# An antibody Fv against a lipocalin-like protein from Flavobacterium

The surface this antibody covers on a lipocalin-like protein from Flavobacterium combines a hydrophobic patch of β-strands with loops that carry aromatic and acidic side chains. Every structure and every effect on binding described here is computed, not measured in a laboratory.

Target: MNLTGNWQGFYEYGSGYDLPYFGQRVNIKASITDTNGSFTGEIEEDDSVFSTKLNATIKGFVEDGFISFIKQYQKYPIISDDYSSIITYEDKTLEIEYEGILDENNNSIYGNWYIMTENNDEIASQGIWLLTKI

Starting Fv: VH: QVQLVQSGAEVKKPGASVKVSCKASGYVFIHYFIHWVRQAPGQGLEWMGYILIADGKAKYHQNFKDRVTMTRDTSISTAYMELSRLRSDDTAVYYCARAGQPFTPYGYFKYWGQGTTVTVSS VL: DIVMSQSPSSLSASVGDRVTITCKSSQSLFLSGFNLNLLAWYQQKPGKSPKLLIYWAIFLNSGVPDRFSGSGSGTDFTLTISSLQPEDFATYYCQQFRPPLTFGQGTKLEIK

Modelled complex:
């Protein structure tokens, strides 16, 4: 299945996060352009835990029903002390690894996301995700 | 495992400066704030400020803003707190602590350094 | 700064006792977006760093025994130890976590 189109779903916070974030979902919408299994896209996130909207880009591939991509934030969502503003992050991009499977019968892609520690091959934090084609 | 390992004890004279280091491991250093908290002998805990590791910007409690500088070196996953123009009432144990969640200044502290004793005496 | 007042300043108790420690803030700690309160409780033993017990007023930190619990909302908060153990003799602090951060003055819990 070509992934080009509009998608909606969520990601969910898992291990590496305390309550109230653990188990909470962030609603997402994605616009994907797929060229022969190599794809790019944009994600809009509506994080109800922080009451903010975030944008990120994705780049990845789909092969034999396996999906792998990197989500990269262009703006860093630091909540100000008065809860009214976002601080722009300058020094490094925030990248999150997503992997999963294509379920053509349900027009869905889903799996796990994770962040690795800098010095090890250990998972620092992880969760789940699901996108369904609109 | 998350760890914060601080530099060793310091003895200083009034008017000097001290720089305490806090080496972090076991998590993504740049995703979190590091806070600094001190405790004078026989006394409670006093928040000094925080630094957002990602951009190096800090916020200081008003009691310290003229004398404290918080910095970091992301290449060695280390945060620093420097306190200048020391006085005898700066004698305390100084702690670094990691914020409980990434990307927010909300500071409940699941992880603490072991503490660095700074003694200021003439 | 938000002032955090603990009561009592100290108390003596026996192993097996139920103990309550209260904490009052000068301003509401309720965060309506989360429907949770910006409050944490710590235990500190002599010569050691503080240990997180409770966060968001009510959530037990991982590895903390379930005899510890937190309650309250707004400005009034309580830490409860349901059946005191020998290892629970320590100083306890509440802390509000809206910057600038402030701590209560501490409650020293001693064996009777």
């Amino acid at each position: 299945m070509n992934l080009t189109g509009n998608w909606q779903g969520f990601y969910e916070y898992g291990s590496g996060y305390d309550l109230p974030y653990f188990g909470q979902r962030v609603n997402i919408k994605a616009s994907i352009t797929d060229t022969n299994g190599s794809f790019t896209g944009e994600i809009e996130e509506d994080d109800s835990v922080f009451s903010t909207k975030l944008n990120a880009t994705i780049k990845g591939f789909v092969e034999d029903g396996f999906i792998s991509f990197i989500k990269q934030y262009q703006k860093y969502p630091i909540i100000s002390d008065d809860y009214s503003s976002i601080i722009t992050y300058e020094d490094k991009t925030l990248e999150i690894e997503y992997e999963g499977i294509l379920d053509e019968n349900n027009n869905s892609i889903y799996g796990n996301w994770y962040i690795m520690t800098e010095n090890n091959d250990e998972i620092a934090s992880q969760g789940i995700w699901l996108l369904t084609k609109i | 495992q998350v760890q914060l390992v601080q530099s060793g004890a310091e003895v200083k004279k009034p008017g000097a400066s001290v720089k305490v280091s806090c080496k972090a491991s076991g998590y993504v250093f740049i995703h979190y704030f590091i806070h600094w908290v001190r405790q004078a002998p026989g006394q409670g805990l006093e928040w000094m400020g925080y630094i957002l590791i990602a951009d190096g910007k800090a916020k200081y409690h008003q009691n310290f803003k003229d004398r404290v500088t918080m910095t970091r070196d992301t290449s060695i996953s280390t945060a620093y707190m420097e306190l200048s123009r020391l006085r005898s009432d700066d004698t305390a144990v100084y702690y670094c602590a990691r914020a409980g969640q990434p990307f927010t200044p909300y500071g409940y502290f699941k992880y603490w350094g072991q503490g660095t004793t700074v003694t200021v005496s003439s | 700064d938000i002032v955090m007042s603990q009561s009592p300043s100290s108390l003596s108790a026996s192993v097996g006792d139920r103990v309550t420690i209260t904490c009052k803030s000068s301003q509401s700690l309720f965060l309506s977006g989360f429907n949770l309160n910006l409050l944490a409780w710590y235990q500190q033993k002599p010569g050691k760093s503080p240990k997180l017990l409770i966060y968001w007023a009510i959530f037990l930190n991982s590895g903390v025994p379930d005899r510890f619990s937190g309650s309250g909302s707004g400005t009034d908060f309580t830490l409860t130890i349901s059946s005191l153990q020998p290892e629970d003799f320590a100083t306890y602090y509440c802390q509000q976590f809206r910057p600038p951060l402030t701590f209560g003055q501490g409650t020293k819990l001693e064996i009777k």

Numbering is sequential along each chain and follows no antibody scheme. Binder residues are labelled heavy or light, and all others belong to the target.

At the start, heavy His31 and heavy Phe103 share the strand patch formed by Tyr76, Ile78, Leu94 and Ile115. Heavy Lys110 forms a salt bridge with Asp18, and heavy Lys59 with Asp81. Light-chain aromatics cover Leu19 and Pro20, while both chains meet Tyr83. Each mutant is built on the best design so far, the incumbent, and compared with it.

1. Predicted binding after light Phe59Trp is greatly reduced. The phenylalanine, in CDR-L2, rests against Leu19, whereas the mutant cannot be placed reliably on the target. The larger indole may not fit beside this loop, but there are no dependable new contacts to confirm that. The starting design remains the incumbent.

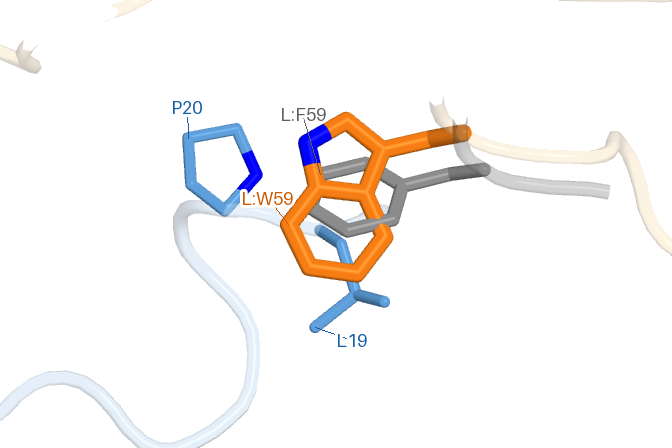
Light Phe59Trp is shown with the old side chain in gray, the new one in orange, and target Leu19 and Pro20 in blue. These views use one predicted model apiece and draw its polar contacts as dashes; a bond that most other predictions lack is treated as absent in the text.

2. When you put heavy His31Met, heavy Lys59Tyr and heavy Pro105Lys into the binder, predicted affinity falls steeply. The original residues, one in each heavy CDR, respectively contact Leu94 and Ile115, pair with Asp81, and lie against Ile79. The mutant yields no trustworthy arrangement and is dropped. Removing a charge partner or a loop-stiffening proline could be costly, but the effects cannot be separated.

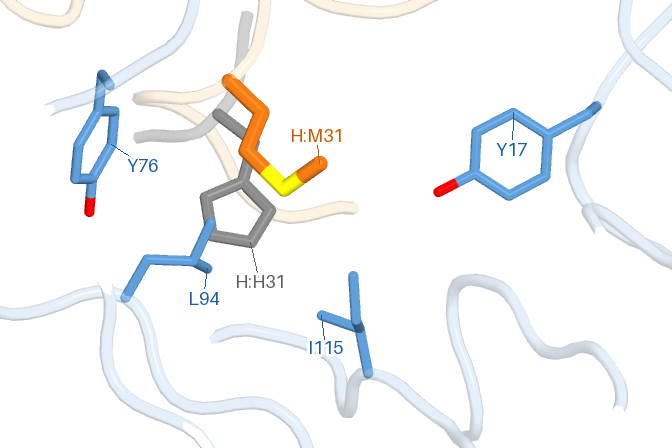
Heavy His31Met is shown with target Tyr17, Tyr76, Leu94 and Ile115.

3. What heavy Ala54Val does to modelled binding is strengthen it greatly. The alanine, in CDR-H2, has no consistent contact with the target, but valine reaches Tyr76 and Lys92. Its branched side chain probably fills space beside the aromatic ring and the hydrocarbon portion of the lysine. This mutant becomes the incumbent.

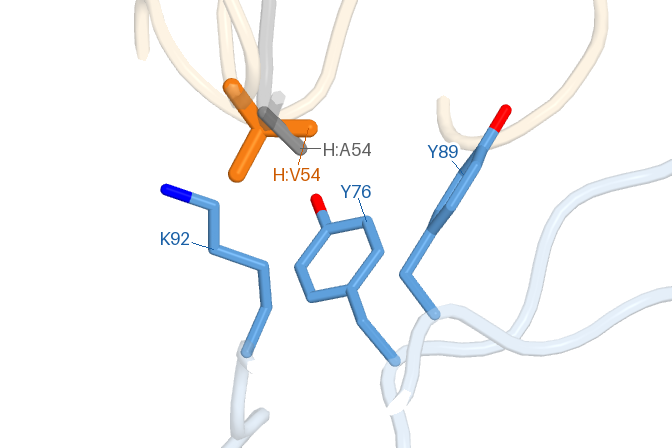
Heavy Ala54Val is shown with target Tyr76, Tyr89 and Lys92.

4. Predicted binding after heavy Tyr106Thr is essentially unchanged. In the incumbent, this CDR-H3 tyrosine lies against Tyr21, Ile79 and Tyr83, of which threonine keeps only Tyr83. Heavy Pro105 also loses Ile79 and Tyr83, while light Pro99 gains Asp81. The ring appears dispensable despite its contacts, perhaps because the neighbouring loops adjust. The incumbent stays.

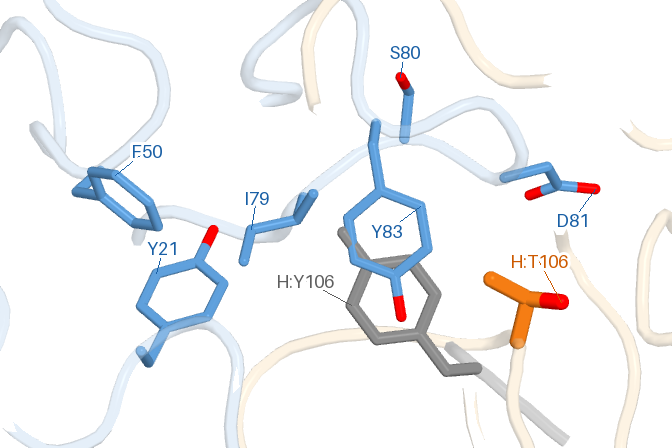
Heavy Tyr106Thr is shown with target residues including Tyr21, Ile79 and Tyr83.

5. When you introduce heavy Pro105Lys, heavy Tyr106Thr and light Pro99Ser, computed affinity falls sharply. The heavy-chain proline fits against Ile79, Asp81 and Tyr83, but lysine retains only Asp81. The threonine merely grazes Tyr83, the CDR-L3 serine gives up its predecessor's contact with that ring, and heavy Tyr50 loses its hydrogen bond to Asp81. Since the threonine alone is tolerated, suspicion falls on the proline replacements or on the combination. None is kept.

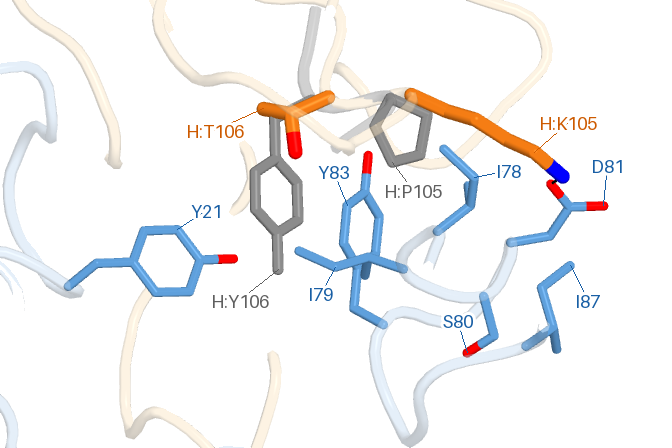
Heavy Pro105Lys and heavy Tyr106Thr are shown with target residues including Tyr21, Ile79, Asp81 and Tyr83.

6. What heavy Gly100Asn and light Phe97Met do to predicted binding is weaken it severely. The CDR-H3 glycine only brushes Gly16 and Asp18. Asparagine hydrogen-bonds to Asp18, but the salt bridge from heavy Lys110 disappears. In CDR-L3, methionine preserves the backbone hydrogen bond to Tyr83, while heavy Pro105 loses Tyr83 and light Pro99 gains Asp81. Either the broken charge pair or the missing aromatic ring could account for the decline, and the incumbent stands.

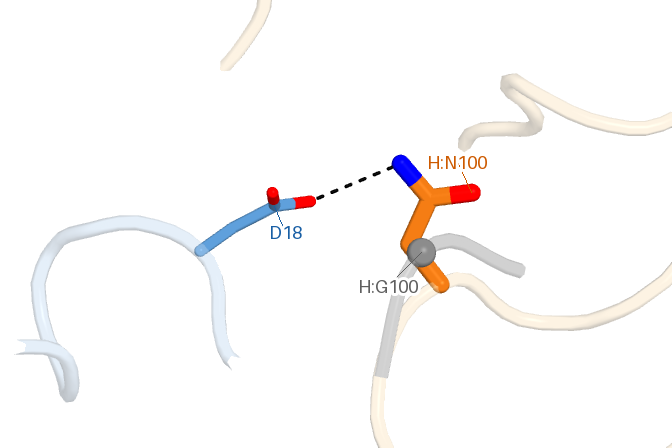
Heavy Gly100Asn is shown with target Asp18.

7. Modelled binding after light Leu31Asn is about the same. The CDR-L1 leucine leans on Tyr83, whereas asparagine only skims Asp82 and Tyr83. Heavy Gln101 also loses its hydrogen bond to the Asp18 backbone, and heavy Pro105 its contact with Tyr83. The contacts do not explain why these losses cost so little. The incumbent is retained.

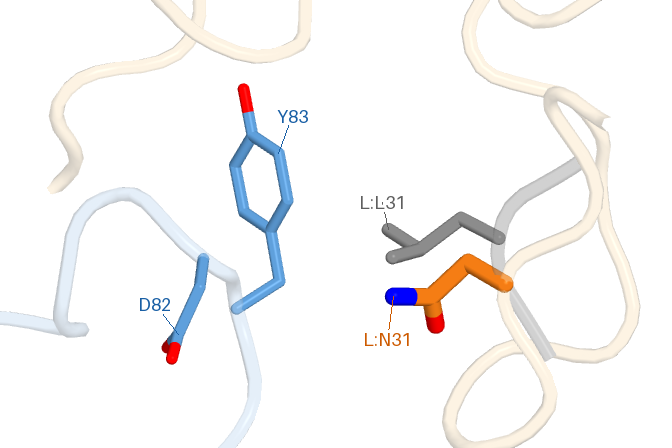
Light Leu31Asn is shown with target Asp82 and Tyr83.

8. When you put heavy Thr104Gln, heavy Gly107Tyr and heavy Lys110Tyr into CDR-H3, expected affinity drops a long way. Glutamine keeps the threonine's contact with Ile79 and adds a hydrogen bond to Tyr21. The glycine, scarcely in reach of Tyr83, gives way to a tyrosine that hydrogen-bonds to Asp81. At heavy position 110, a hydrogen bond and packing replace the salt bridge to Asp18. New hydrogen bonds may fail to repay the loss of a charge pair or of glycine's backbone freedom, though no single mutation can be blamed. All are discarded.

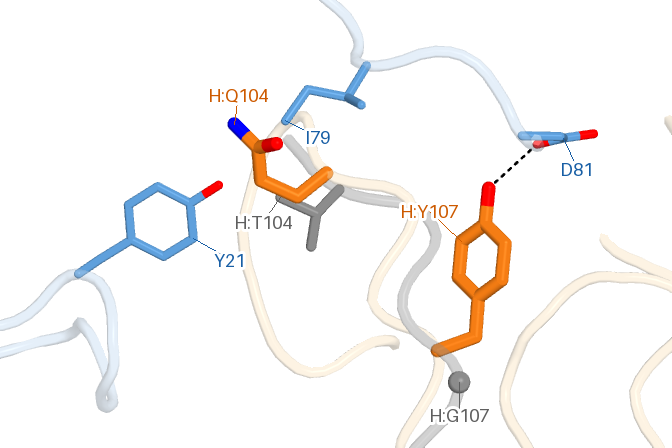
Heavy Thr104Gln and heavy Gly107Tyr are shown with target Tyr21, Ile79 and Asp81.

9. What light Leu38Gln probably does to predicted binding is weaken it. This CDR-L1 leucine sits against Tyr83, which glutamine hardly reaches. A polar amide is plausibly a poorer partner for the ring at this spot than a branched hydrocarbon. The incumbent keeps its leucine.

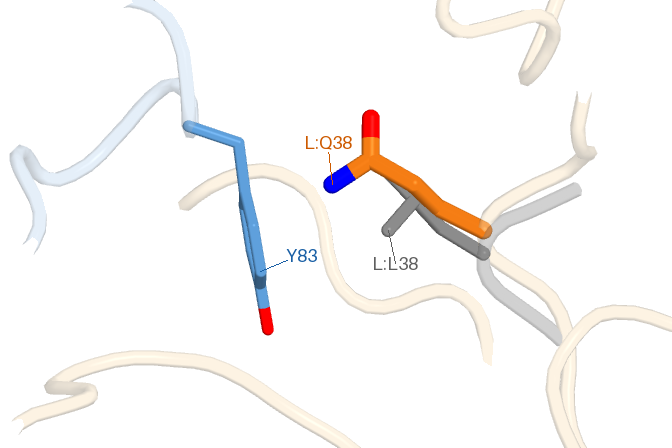
Light Leu38Gln is shown with target Tyr83.

10. Computed binding after heavy His31Val and heavy Phe103Leu is much reduced. Both original residues reach Leu94 and Ile115, and neither replacement does. Valine meets Tyr76 instead, while leucine lies along Tyr76, Pro77 and Ile78 and keeps the main-chain hydrogen bond with Ile79. The backbone of heavy Ile30 loses its hydrogen bond to Tyr76. Together, the smaller side chains seem to leave part of the hydrophobic patch uncovered, and neither is adopted.

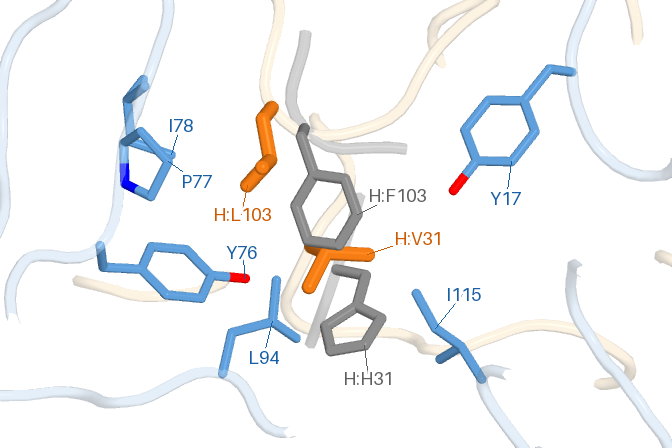
Heavy Phe103Leu and heavy His31Val are shown with target residues including Tyr76, Ile78, Leu94 and Ile115.

11. When you put light Phe59Met into the binder, predicted affinity falls. Methionine contacts Leu19 just as phenylalanine does, so the contacts alone give no reason. Taken with the tryptophan mutant, the result suggests a preference for a flat, rigid side chain of moderate size. Phenylalanine stays.

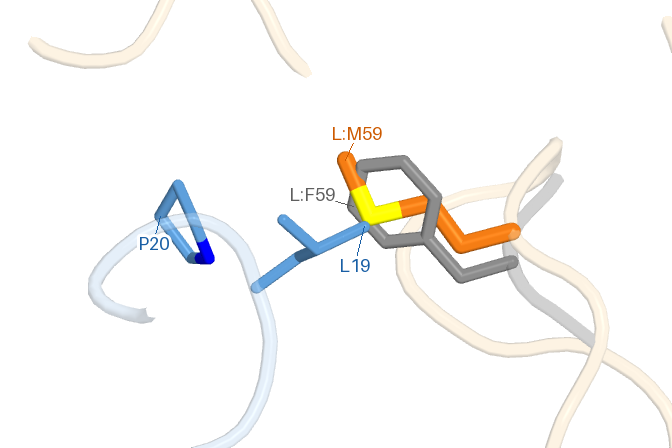
Light Phe59Met is shown with target Leu19 and Pro20.

12. What heavy Pro105Leu does to modelled binding is weaken it greatly. Like lysine in mutant 5, leucine keeps Asp81 but loses Ile79 and Tyr83. Hydrogen bonds from heavy Tyr50 to Asp81 and from light Tyr55 to the Leu19 backbone also vanish. This mutant isolates the position, and its far-reaching effects suggest that proline holds CDR-H3 in a shape that helps seat both chains. The incumbent is unchanged.

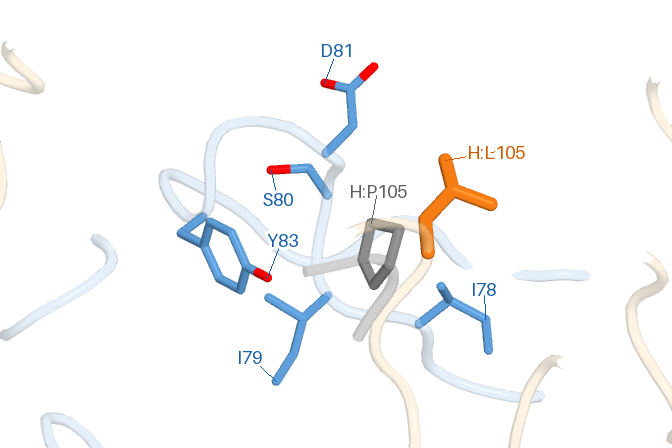
Heavy Pro105Leu is shown with target Ile78, Ile79, Ser80, Asp81 and Tyr83.

13. Predicted binding after heavy Val54Leu, heavy Tyr106Thr and light Gly33Asn is improved. Leucine keeps Tyr76 and Lys92 and extends to Tyr89, while threonine again retains only Tyr83. In CDR-L1, a glycine that just brushes Val49 becomes an asparagine hydrogen-bonded to the Tyr83 backbone. Heavy Pro105 trades Ile79 and Tyr83 for Ser80, light Pro99 gains Asp81, and heavy Ile30 loses its bond to Tyr76. As the threonine alone is neutral, the leucine, the asparagine or both are the likelier source of the gain. All three mutations pass into the new incumbent.

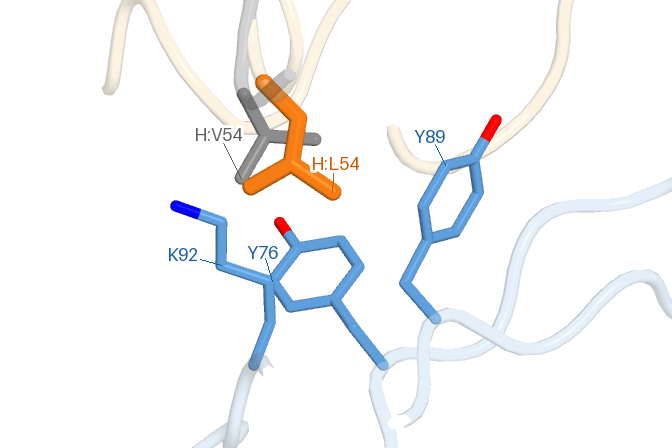
Heavy Val54Leu is shown with target Tyr76, Tyr89 and Lys92.

14. When you introduce heavy Phe103Gly, computed affinity falls. The main-chain hydrogen bond with Ile79 survives, since it needs no side chain. The ring's contacts with Tyr76 and Leu94 are gone, however, and heavy His31 loses Ile115. As in mutant 10, backbone pairing apparently cannot make up for poorer coverage of the strands. The mutation is set aside.

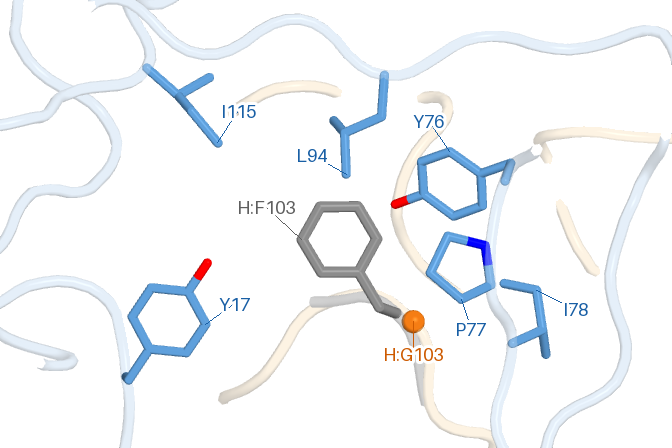
Heavy Phe103Gly is shown with target residues including Tyr76, Leu94 and Ile115.

15. What heavy Val28Thr and light Leu31Asn do to predicted binding is strengthen it. The CDR-H1 valine lies loosely near Ile115 through Glu118 and Ala124. Threonine, similar in shape but bearing a hydroxyl, settles against Ile115 and hydrogen-bonds to the Met116 backbone, while heavy Tyr27 pairs its main chain with that of Glu118. The asparagine exchanges leucine's contact with Tyr83 for hydrogen bonds to the Asp82 and Tyr83 backbone. Elsewhere, heavy Phe103 takes over Ile115 from heavy His31, and heavy Leu54 and heavy Asp55 lose Tyr89. The asparagine is neutral in mutant 7 but lacks these bonds there, so the gain cannot be assigned to the threonine alone. Both mutations are kept.

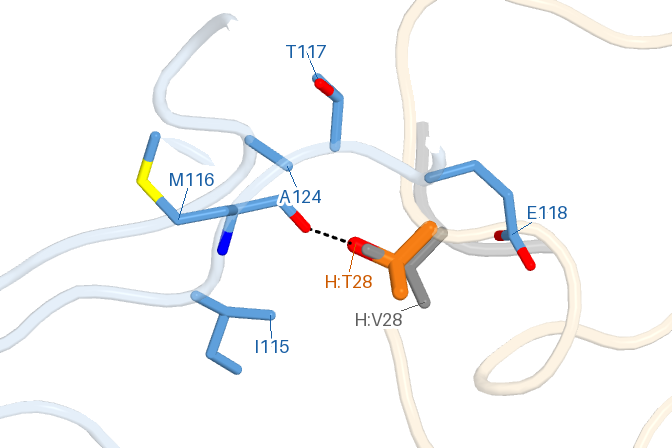
Heavy Val28Thr is shown with target Ile115, Met116, Thr117, Glu118 and Ala124.

Mutant 15 is the best design overall and is predicted to bind far better than the start. It carries heavy Val28Thr, heavy Ala54Leu, heavy Tyr106Thr, light Leu31Asn and light Gly33Asn.

Final Fv: VH: QVQLVQSGAEVKKPGASVKVSCKASGYTFIHYFIHWVRQAPGQGLEWMGYILILDGKAKYHQNFKDRVTMTRDTSISTAYMELSRLRSDDTAVYYCARAGQPFTPTGYFKYWGQGTTVTVSS VL: DIVMSQSPSSLSASVGDRVTITCKSSQSLFNSNFNLNLLAWYQQKPGKSPKLLIYWAIFLNSGVPDRFSGSGSGTDFTLTISSLQPEDFATYYCQQFRPPLTFGQGTKLEIK

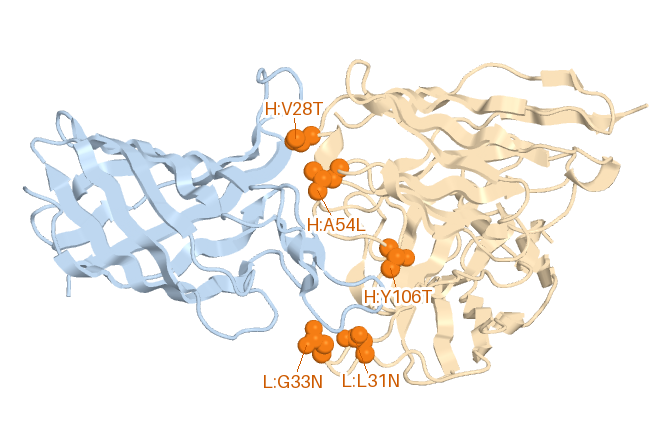
The final complex is shown with the target in pale blue, the binder in pale orange, and the side chains that differ from the start as orange spheres.

Over the target's strands, the predictions favor generous coverage: an aliphatic residue larger than alanine at heavy 54, against Tyr76 and Lys92, and phenylalanine at heavy 103, spanning Tyr76, Leu94 and Ile115 with heavy His31 alongside. They favor proline at heavy 105 against the stretch from Ile78 to Asp81, whereas heavy 106 accepts tyrosine or threonine.

At the loops, the preferred designs keep heavy Lys110 and heavy Lys59 opposite Asp18 and Asp81, although neither is varied alone. Phenylalanine suits light 59 beside Leu19, and leucine probably suits light 38 beside Tyr83. Small polar side chains that reach the target's backbone, namely heavy Thr28, light Asn31 and light Asn33, are favored in the combinations tried. The changes to avoid are replacing heavy Pro105, shrinking heavy Phe103, exchanging light Phe59 for a bulkier or more flexible residue, and adding hydrogen bonds at the expense of the salt bridge to Asp18.